The target is a DUF4873 domain-containing protein from Streptomyces.

Target sequence: MAKDYESEAHVVIDGEEFPVYARFTIYLGDGIKEWHGTLAADEPGLGFRLVSADHAQLRMPDGKEGAVLATRADSGGLISFTGTGPAPV

Starting nanobody, numbered sequentially along the chain: QVQLQESGGGLVQPGGSLRLSCAASGSLSRVHATGWYRQTPGNQRELVATILAEGSILYADSLKGRFTISRENAENTVYLQMNSLKPEDTAIYYCKYGLISRRGEYYGYWGQGTQVTVSS

Predicted starting complex, target first:
Amino acid sequence: MAKDYESEAHVVIDGEEFPVYARFTIYLGDGIKEWHGTLAADEPGLGFRLVSADHAQLRMPDGKEGAVLATRADSGGLISFTGTGPAPV
Amino acid sequence: QVQLQESGGGLVQPGGSLRLSCAASGSLSRVHATGWYRQTPGNQRELVATILAEGSILYADSLKGRFTISRENAENTVYLQMNSLKPEDTAIYYCKYGLISRRGEYYGYWGQGTQVTVSS
């Protein structure tokens, strides 16, 4: 069973915030809750910054945060990611 | 435990080439990313190049076109081919393996570094 989410959000790296549009799926019922998705960003090079840092958080409008790691980044501002730990919902 | 061994550094003239290698051994879980960072005195380590788990390769913009990262999966080794070297490339180069455990926890492992010196 999977649930889809999408929302405006922020990526947080070392206290610096970057607006993104997040789309992600949370997989339920597998024993281990996994989540992954994409971030659309206007900030040039956010994907490179995410890869360079290994401690980025995705912060939702209600303030909940989840740790994310980039799995793919291209020059078009679309970043694929996987969550490490609980989803921010 | 994961152990990383860098090699291939040294002294080279401007315009020269070096190939760095980083061999990983030990308990390798899911490899999320493998890459190279470099550091000069008084500065933070900066990302040079990385290969992500889905195959995406990223380079620092200032180094694109001169450096090529590659991976030999059978030997758990990542390489950095450095061409057209400039004095500003002088630094200690570190490899990094980022791993995700079976429980979904992220761990980053660093080599001890290899010195690259570009000088006439």

All structures and effects here are computed, not measured, and each effect comes from comparing predicted interfaces.

The first trial is L52R, in the binder's CDR2, and the predicted verdict is a greatly impaired binder. Leu52 rests against the target's Val51, Thr71 and Arg72, whereas the arginine variant finds no reliable binding position. A long, charged side chain probably suits this partly nonpolar spot poorly, especially beside the target's own arginine. The starting sequence remains the working design.

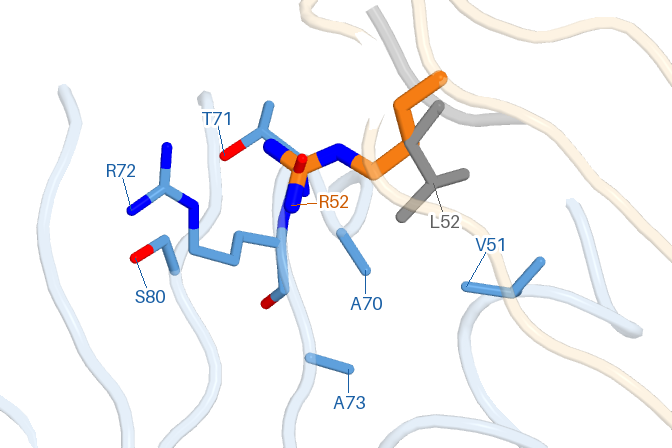
L52R laid onto the earlier pose near target Val51, Thr71 and Arg72, with the old side chain gray, the new one orange and target residues blue. Here and below, any dashes link polar atoms that lie close in one sampled model; some don't hold up in repeat predictions, and the text doesn't count them.

The next trial pairs H32W in CDR1 with L52Y, and predicted binding drops sharply. The binder's His32 lies against target Leu69 and Thr71 and hydrogen-bonds to the Ala70 backbone. With larger rings at both positions, the placement becomes uncertain. Crowding is plausible, though this pair cannot show which substitution is responsible. Neither is kept.

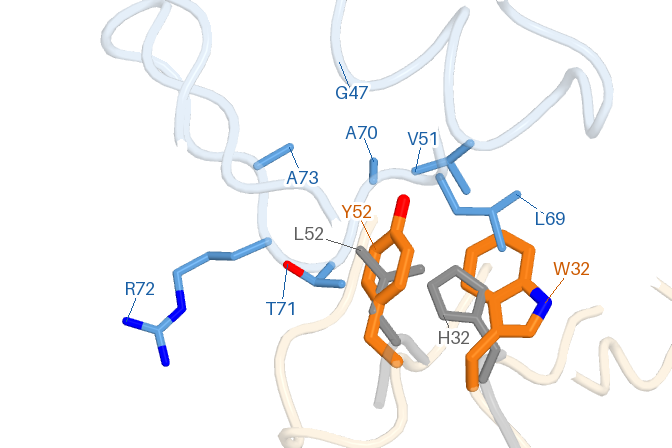
H32W and L52Y laid onto the earlier pose, with target Val51, Leu69, Ala70 and Thr71.

The G108T variant, altered in CDR3, should bind about as well as the working design. Gly108 has no lasting contact, and threonine only grazes target Asp54. Elsewhere, the binder's Glu54 gains a hydrogen bond to target Thr71 while its Tyr106 loses packing against Asp54. These changes may offset each other, and the working design is unchanged.

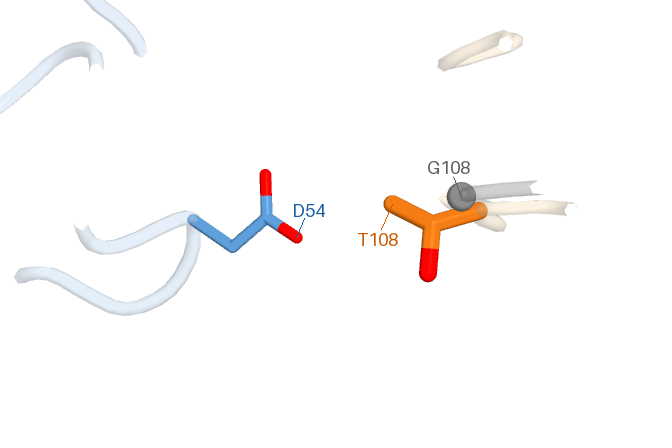
G108T beside target Asp54.

For E54T with Y59W, both in CDR2, the predicted verdict is a much weaker binder. The binder's Glu54 leans on target Thr71, and its Tyr59 just brushes Phe48; the variant has no dependable pose. Threonine removes a negative charge near target Arg72, while tryptophan might disturb the binder's neighboring residues. Either could matter, and both are dropped.

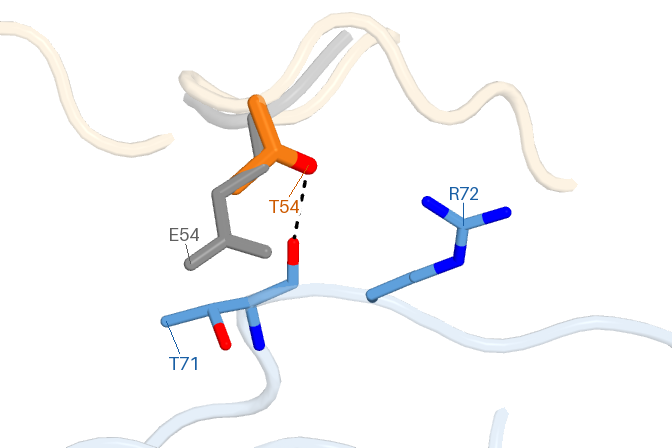
E54T near target Thr71 and Arg72.

With Y59L and the CDR3 substitution R102M, predicted binding falls steeply. Tyr59 hardly reaches target Phe48 and Arg102 has no persistent partner, so their contacts do not explain why this variant cannot be placed reliably. Both variants at position 59 fare badly, hinting at a structural role for the tyrosine, but each carries a second substitution. The working design stands.

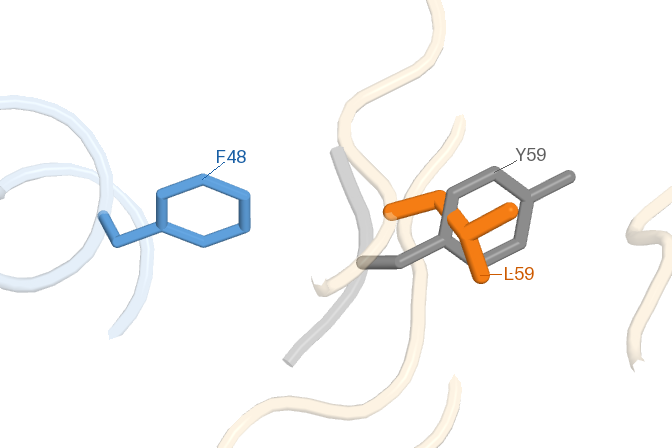
Y59L beside target Phe48.

Combining E54P and S56K in CDR2 should give far weaker binding than the working design. The binder's Glu54 and Ser56 sit against target Thr71 and Arg72 respectively, and no convincing pose survives their replacement. Proline constrains the loop and removes an acid, while lysine brings positive charge toward Arg72. Either may be costly, and the pair is discarded.

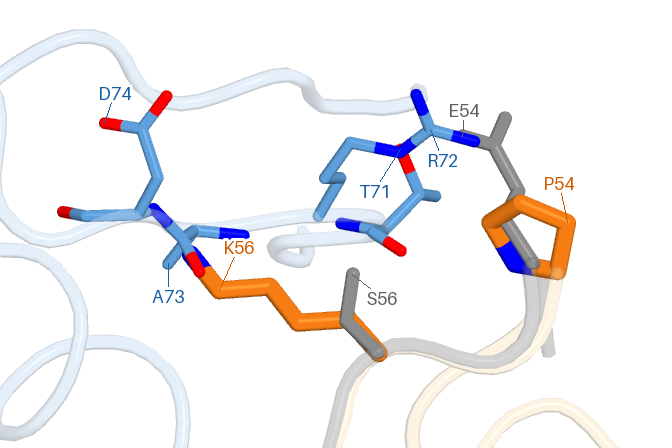
E54P and S56K laid onto the earlier pose, with target Thr71, Arg72, Ala73 and Asp74.

For S56R alone, the predicted verdict is a severely impaired binder. The small serine fits against target Arg72, whereas the arginine variant has no well-defined placement. Together with the lysine variant, this suggests that a long, positive side chain is unwelcome here, through bulk, repulsion or both. Ser56 stays.

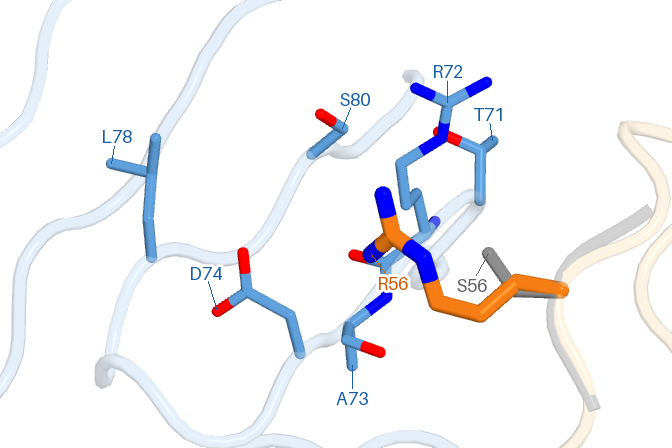
S56R laid onto the earlier pose near target Arg72, Ala73 and Asp74.

With R102T, predicted binding stays about level. The binder's Arg102 makes no regular contact, and threonine only skims the target's Ile32. This CDR3 position apparently needs neither the length nor the charge of arginine, but the substitution offers no clear gain and is not adopted.

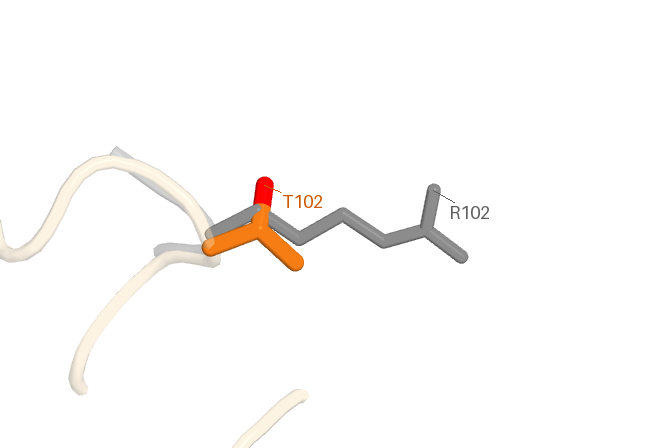
R102T, with no target residue close enough to be drawn.

The L58V variant should bind about as tightly as the working design. At this CDR2 position, both leucine and valine nestle against target Phe48. The shorter hydrocarbon side chain seems sufficient to cover the aromatic ring, though no better at it, so Leu58 is retained.

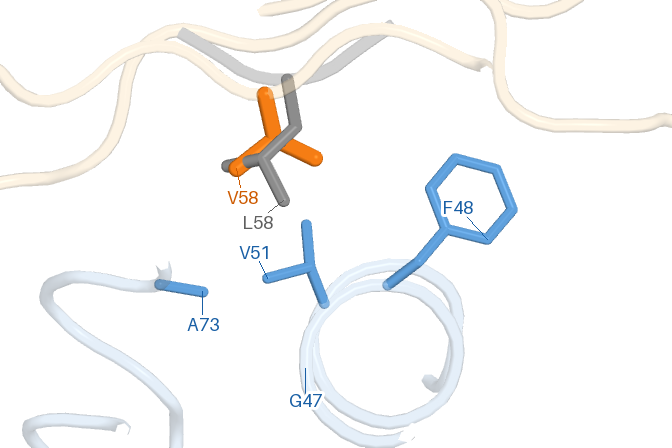
L58V with target Phe48, Val51 and Ala73.

For R102W with Y106R, both in CDR3, the predicted verdict is an impaired binder. Arg102 has no stable contact to lose, but Tyr106 lies across target Asp54 and Leu69, and the variant's position on the target is uncertain. The lost tyrosine is the likelier cause, although the pair does not isolate it. Neither substitution is kept.

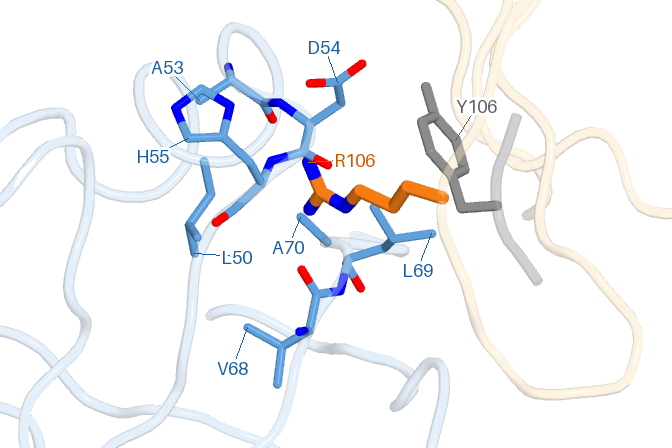
Y106R laid onto the earlier pose near target Asp54, Leu69 and Ala70.

With Y106R by itself, predicted binding goes down. The tyrosine's contacts with target Asp54 and Leu69 give way to an unreliable pose, so this substitution could account for the preceding result. Arginine might seem a natural partner for Asp54, but the binder's Lys96 already forms a salt bridge there, and a ring probably covers Leu69 better. Tyr106 remains.

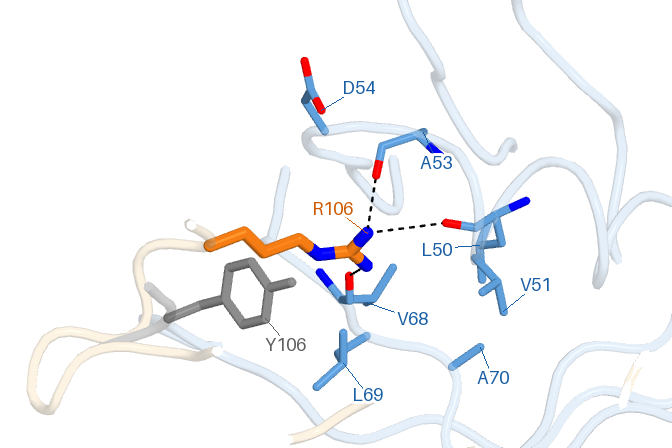
Y106R with target Val51, Asp54 and Leu69.

The variant combining H32W with G104L in CDR3 should bind more tightly than the working design. Trp32 keeps histidine's contact with target Leu69 and its hydrogen bond to the Ala70 backbone, trading Thr71 for packing against Val51 and Ala70. Gly104 only skirts target Thr84 and Gly85, whereas leucine settles against the target's Ile32 and Glu34.

Elsewhere, the binder's Leu52 reaches Ala70, and its Glu54 gains contact with Arg72 and a backbone-to-backbone hydrogen bond with Thr71, while framework Tyr37 loses its bond to the target's Ser52 backbone. Broader nonpolar contact plausibly helps, though neither substitution can take sole credit. Trp32 is evidently tolerated here, which casts suspicion on L52Y in the earlier pairing. This variant becomes the working design.

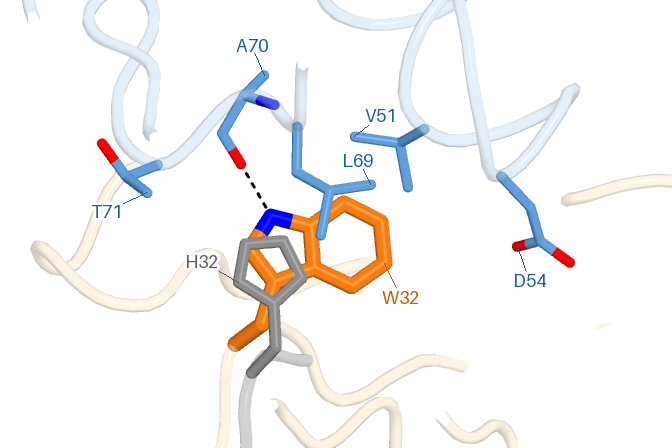
H32W with target Val51, Leu69, Ala70 and Thr71.

For W32I, I100L and S101N together, the predicted verdict is an improved binder. The binder's new Ile32 retains only the Leu69 contact, giving up Val51 and Ala70, hydrogen bond included. In CDR3, Leu100 exchanges isoleucine's firm contact with target Leu69 for light touches on Leu69, Thr82 and Thr84, and position 101 stays unengaged as asparagine. Meanwhile, the binder's Leu104 gains a backbone hydrogen bond to Thr84. The substituted side chains' own contacts do not explain the gain, which may come from better seating of CDR3. All three are carried forward.

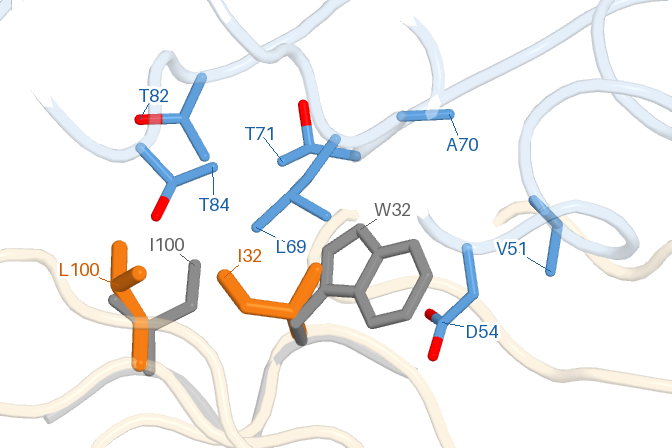
W32I and I100L with target Val51, Leu69, Thr82 and Thr84.

With S56G, L104I and E105T, predicted binding drops a long way. In the working design, Ser56 touches target Arg72 and Ala73 and hydrogen-bonds to the Ala73 backbone. Leu104 lies against target Ile32 and Glu34, its backbone bonded to Thr84 and Gly85, while Glu105 only brushes Thr84. The variant has no trustworthy pose. Glycine removes the serine hydroxyl, and two side chains that branch near the backbone could distort CDR3, but these effects cannot be separated. None of the three is kept.

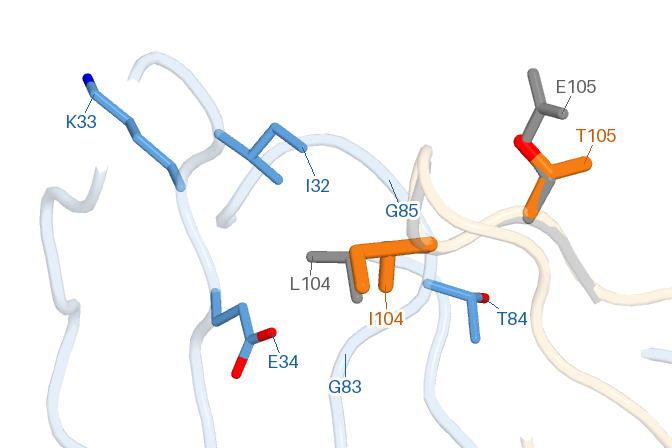
L104I and E105T near target Ile32, Glu34, Thr84 and Gly85.

The E105Y variant should bind much less tightly than the working design. Glutamate and tyrosine both make only glancing contact with target Thr84, but the binder's neighboring Tyr106 loses its hydrogen bond and packing with target Asp54. Position 105 may therefore matter through how it sets up the loop, despite hardly meeting the target. Glu105 stays.

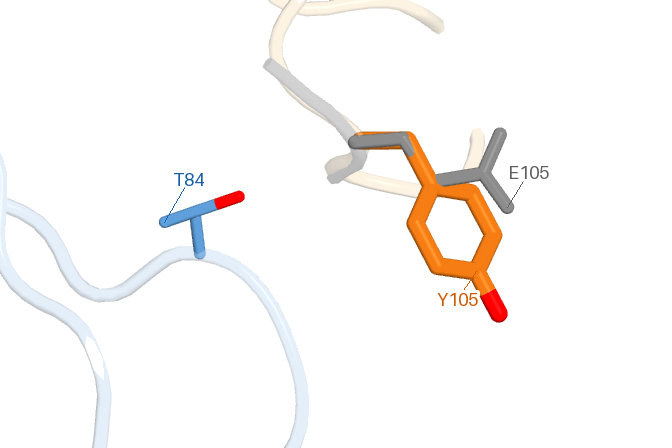
E105Y beside target Thr84.

For G108T on the current working design, the predicted verdict is an improved binder. As before, threonine makes a faint contact with target Asp54 where glycine has no regular one, which hardly explains the gain. Replacing flexible glycine may steady the base of CDR3, and the earlier neutral result suggests that any such benefit depends on the surrounding sequence. Thr108 joins the working design.

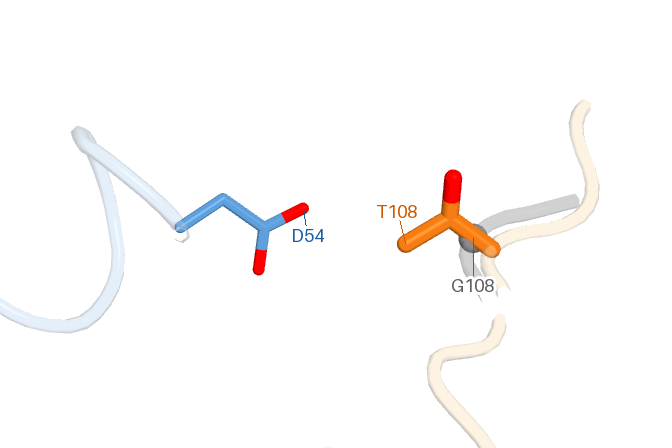
G108T next to target Asp54.

With E54K, L100F and T108S, predicted binding declines steeply. The binder's Glu54 by now forms a salt bridge with target Arg72 and hydrogen-bonds to Thr71, Leu100 rests on Thr84, and Thr108 grazes target Asp54. The variant cannot be positioned with confidence. Reversing the charge opposite Arg72 is the most obvious suspect, although the bulkier Phe100 or smaller Ser108 could contribute. The working design is retained.

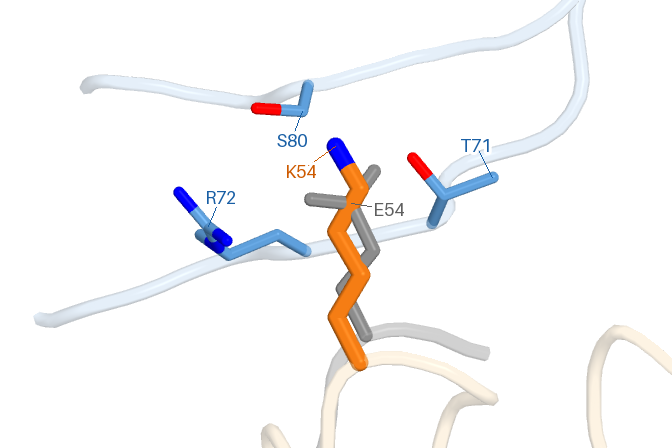
E54K laid onto the earlier pose near target Thr71 and Arg72.

The best design overall carries H32I, I100L, S101N, G104L and G108T relative to the start. It is predicted to bind far better than the starting nanobody, and its modelled interface is confident.

Final sequence: QVQLQESGGGLVQPGGSLRLSCAASGSLSRVIATGWYRQTPGNQRELVATILAEGSILYADSLKGRFTISRENAENTVYLQMNSLKPEDTAIYYCKYGLLNRRLEYYTYWGQGTQVTVSS

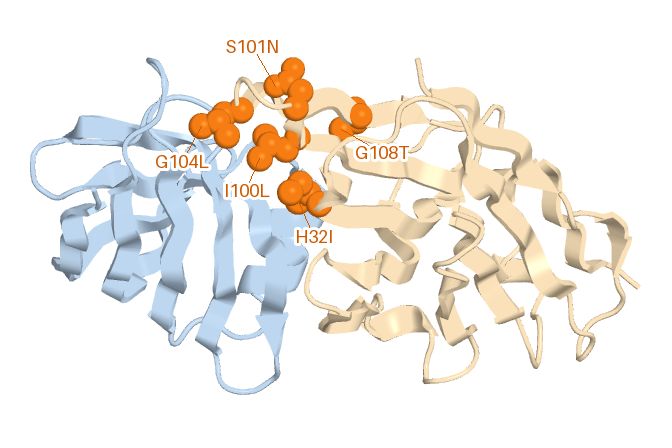
The final complex, with the target pale blue, the binder pale orange and side chains that differ from the start as orange spheres.

Against the target's helix bearing Phe48 and Val51, the predictions favor a largely nonpolar surface, supplied by the binder's Leu47, Thr50, Leu52, Leu58 and Ala60. Valine also serves at 58, while 52 appears to want a moderate aliphatic side chain. Along the target strand from Thr71 to Asp74, they favor an acid at binder position 54 to pair with Arg72 and a small hydrogen-bonding residue at 56, where serine reaches Ala73 and Asp74.

Around target Leu69 and Asp54, the favored arrangement is a hydrophobic residue at binder position 32, Lys96 for the salt bridge, and Tyr106, whose ring and hydroxyl suit the mixed surface. The binder's Leu100 rests on target Thr84, and Leu104 covers target Ile32 and Glu34 while its backbone bonds to Thr84 and Gly85. Glu105 and Thr108 are favored too, probably for their support of CDR3.

The predictions argue against arginine at binder positions 52, 56 and 106, and against tyrosine at 105. Replacing Glu54 or Tyr59 also looks risky, although those substitutions appear only in combinations. Above all, they favor keeping long, positively charged side chains away from the target's Arg72.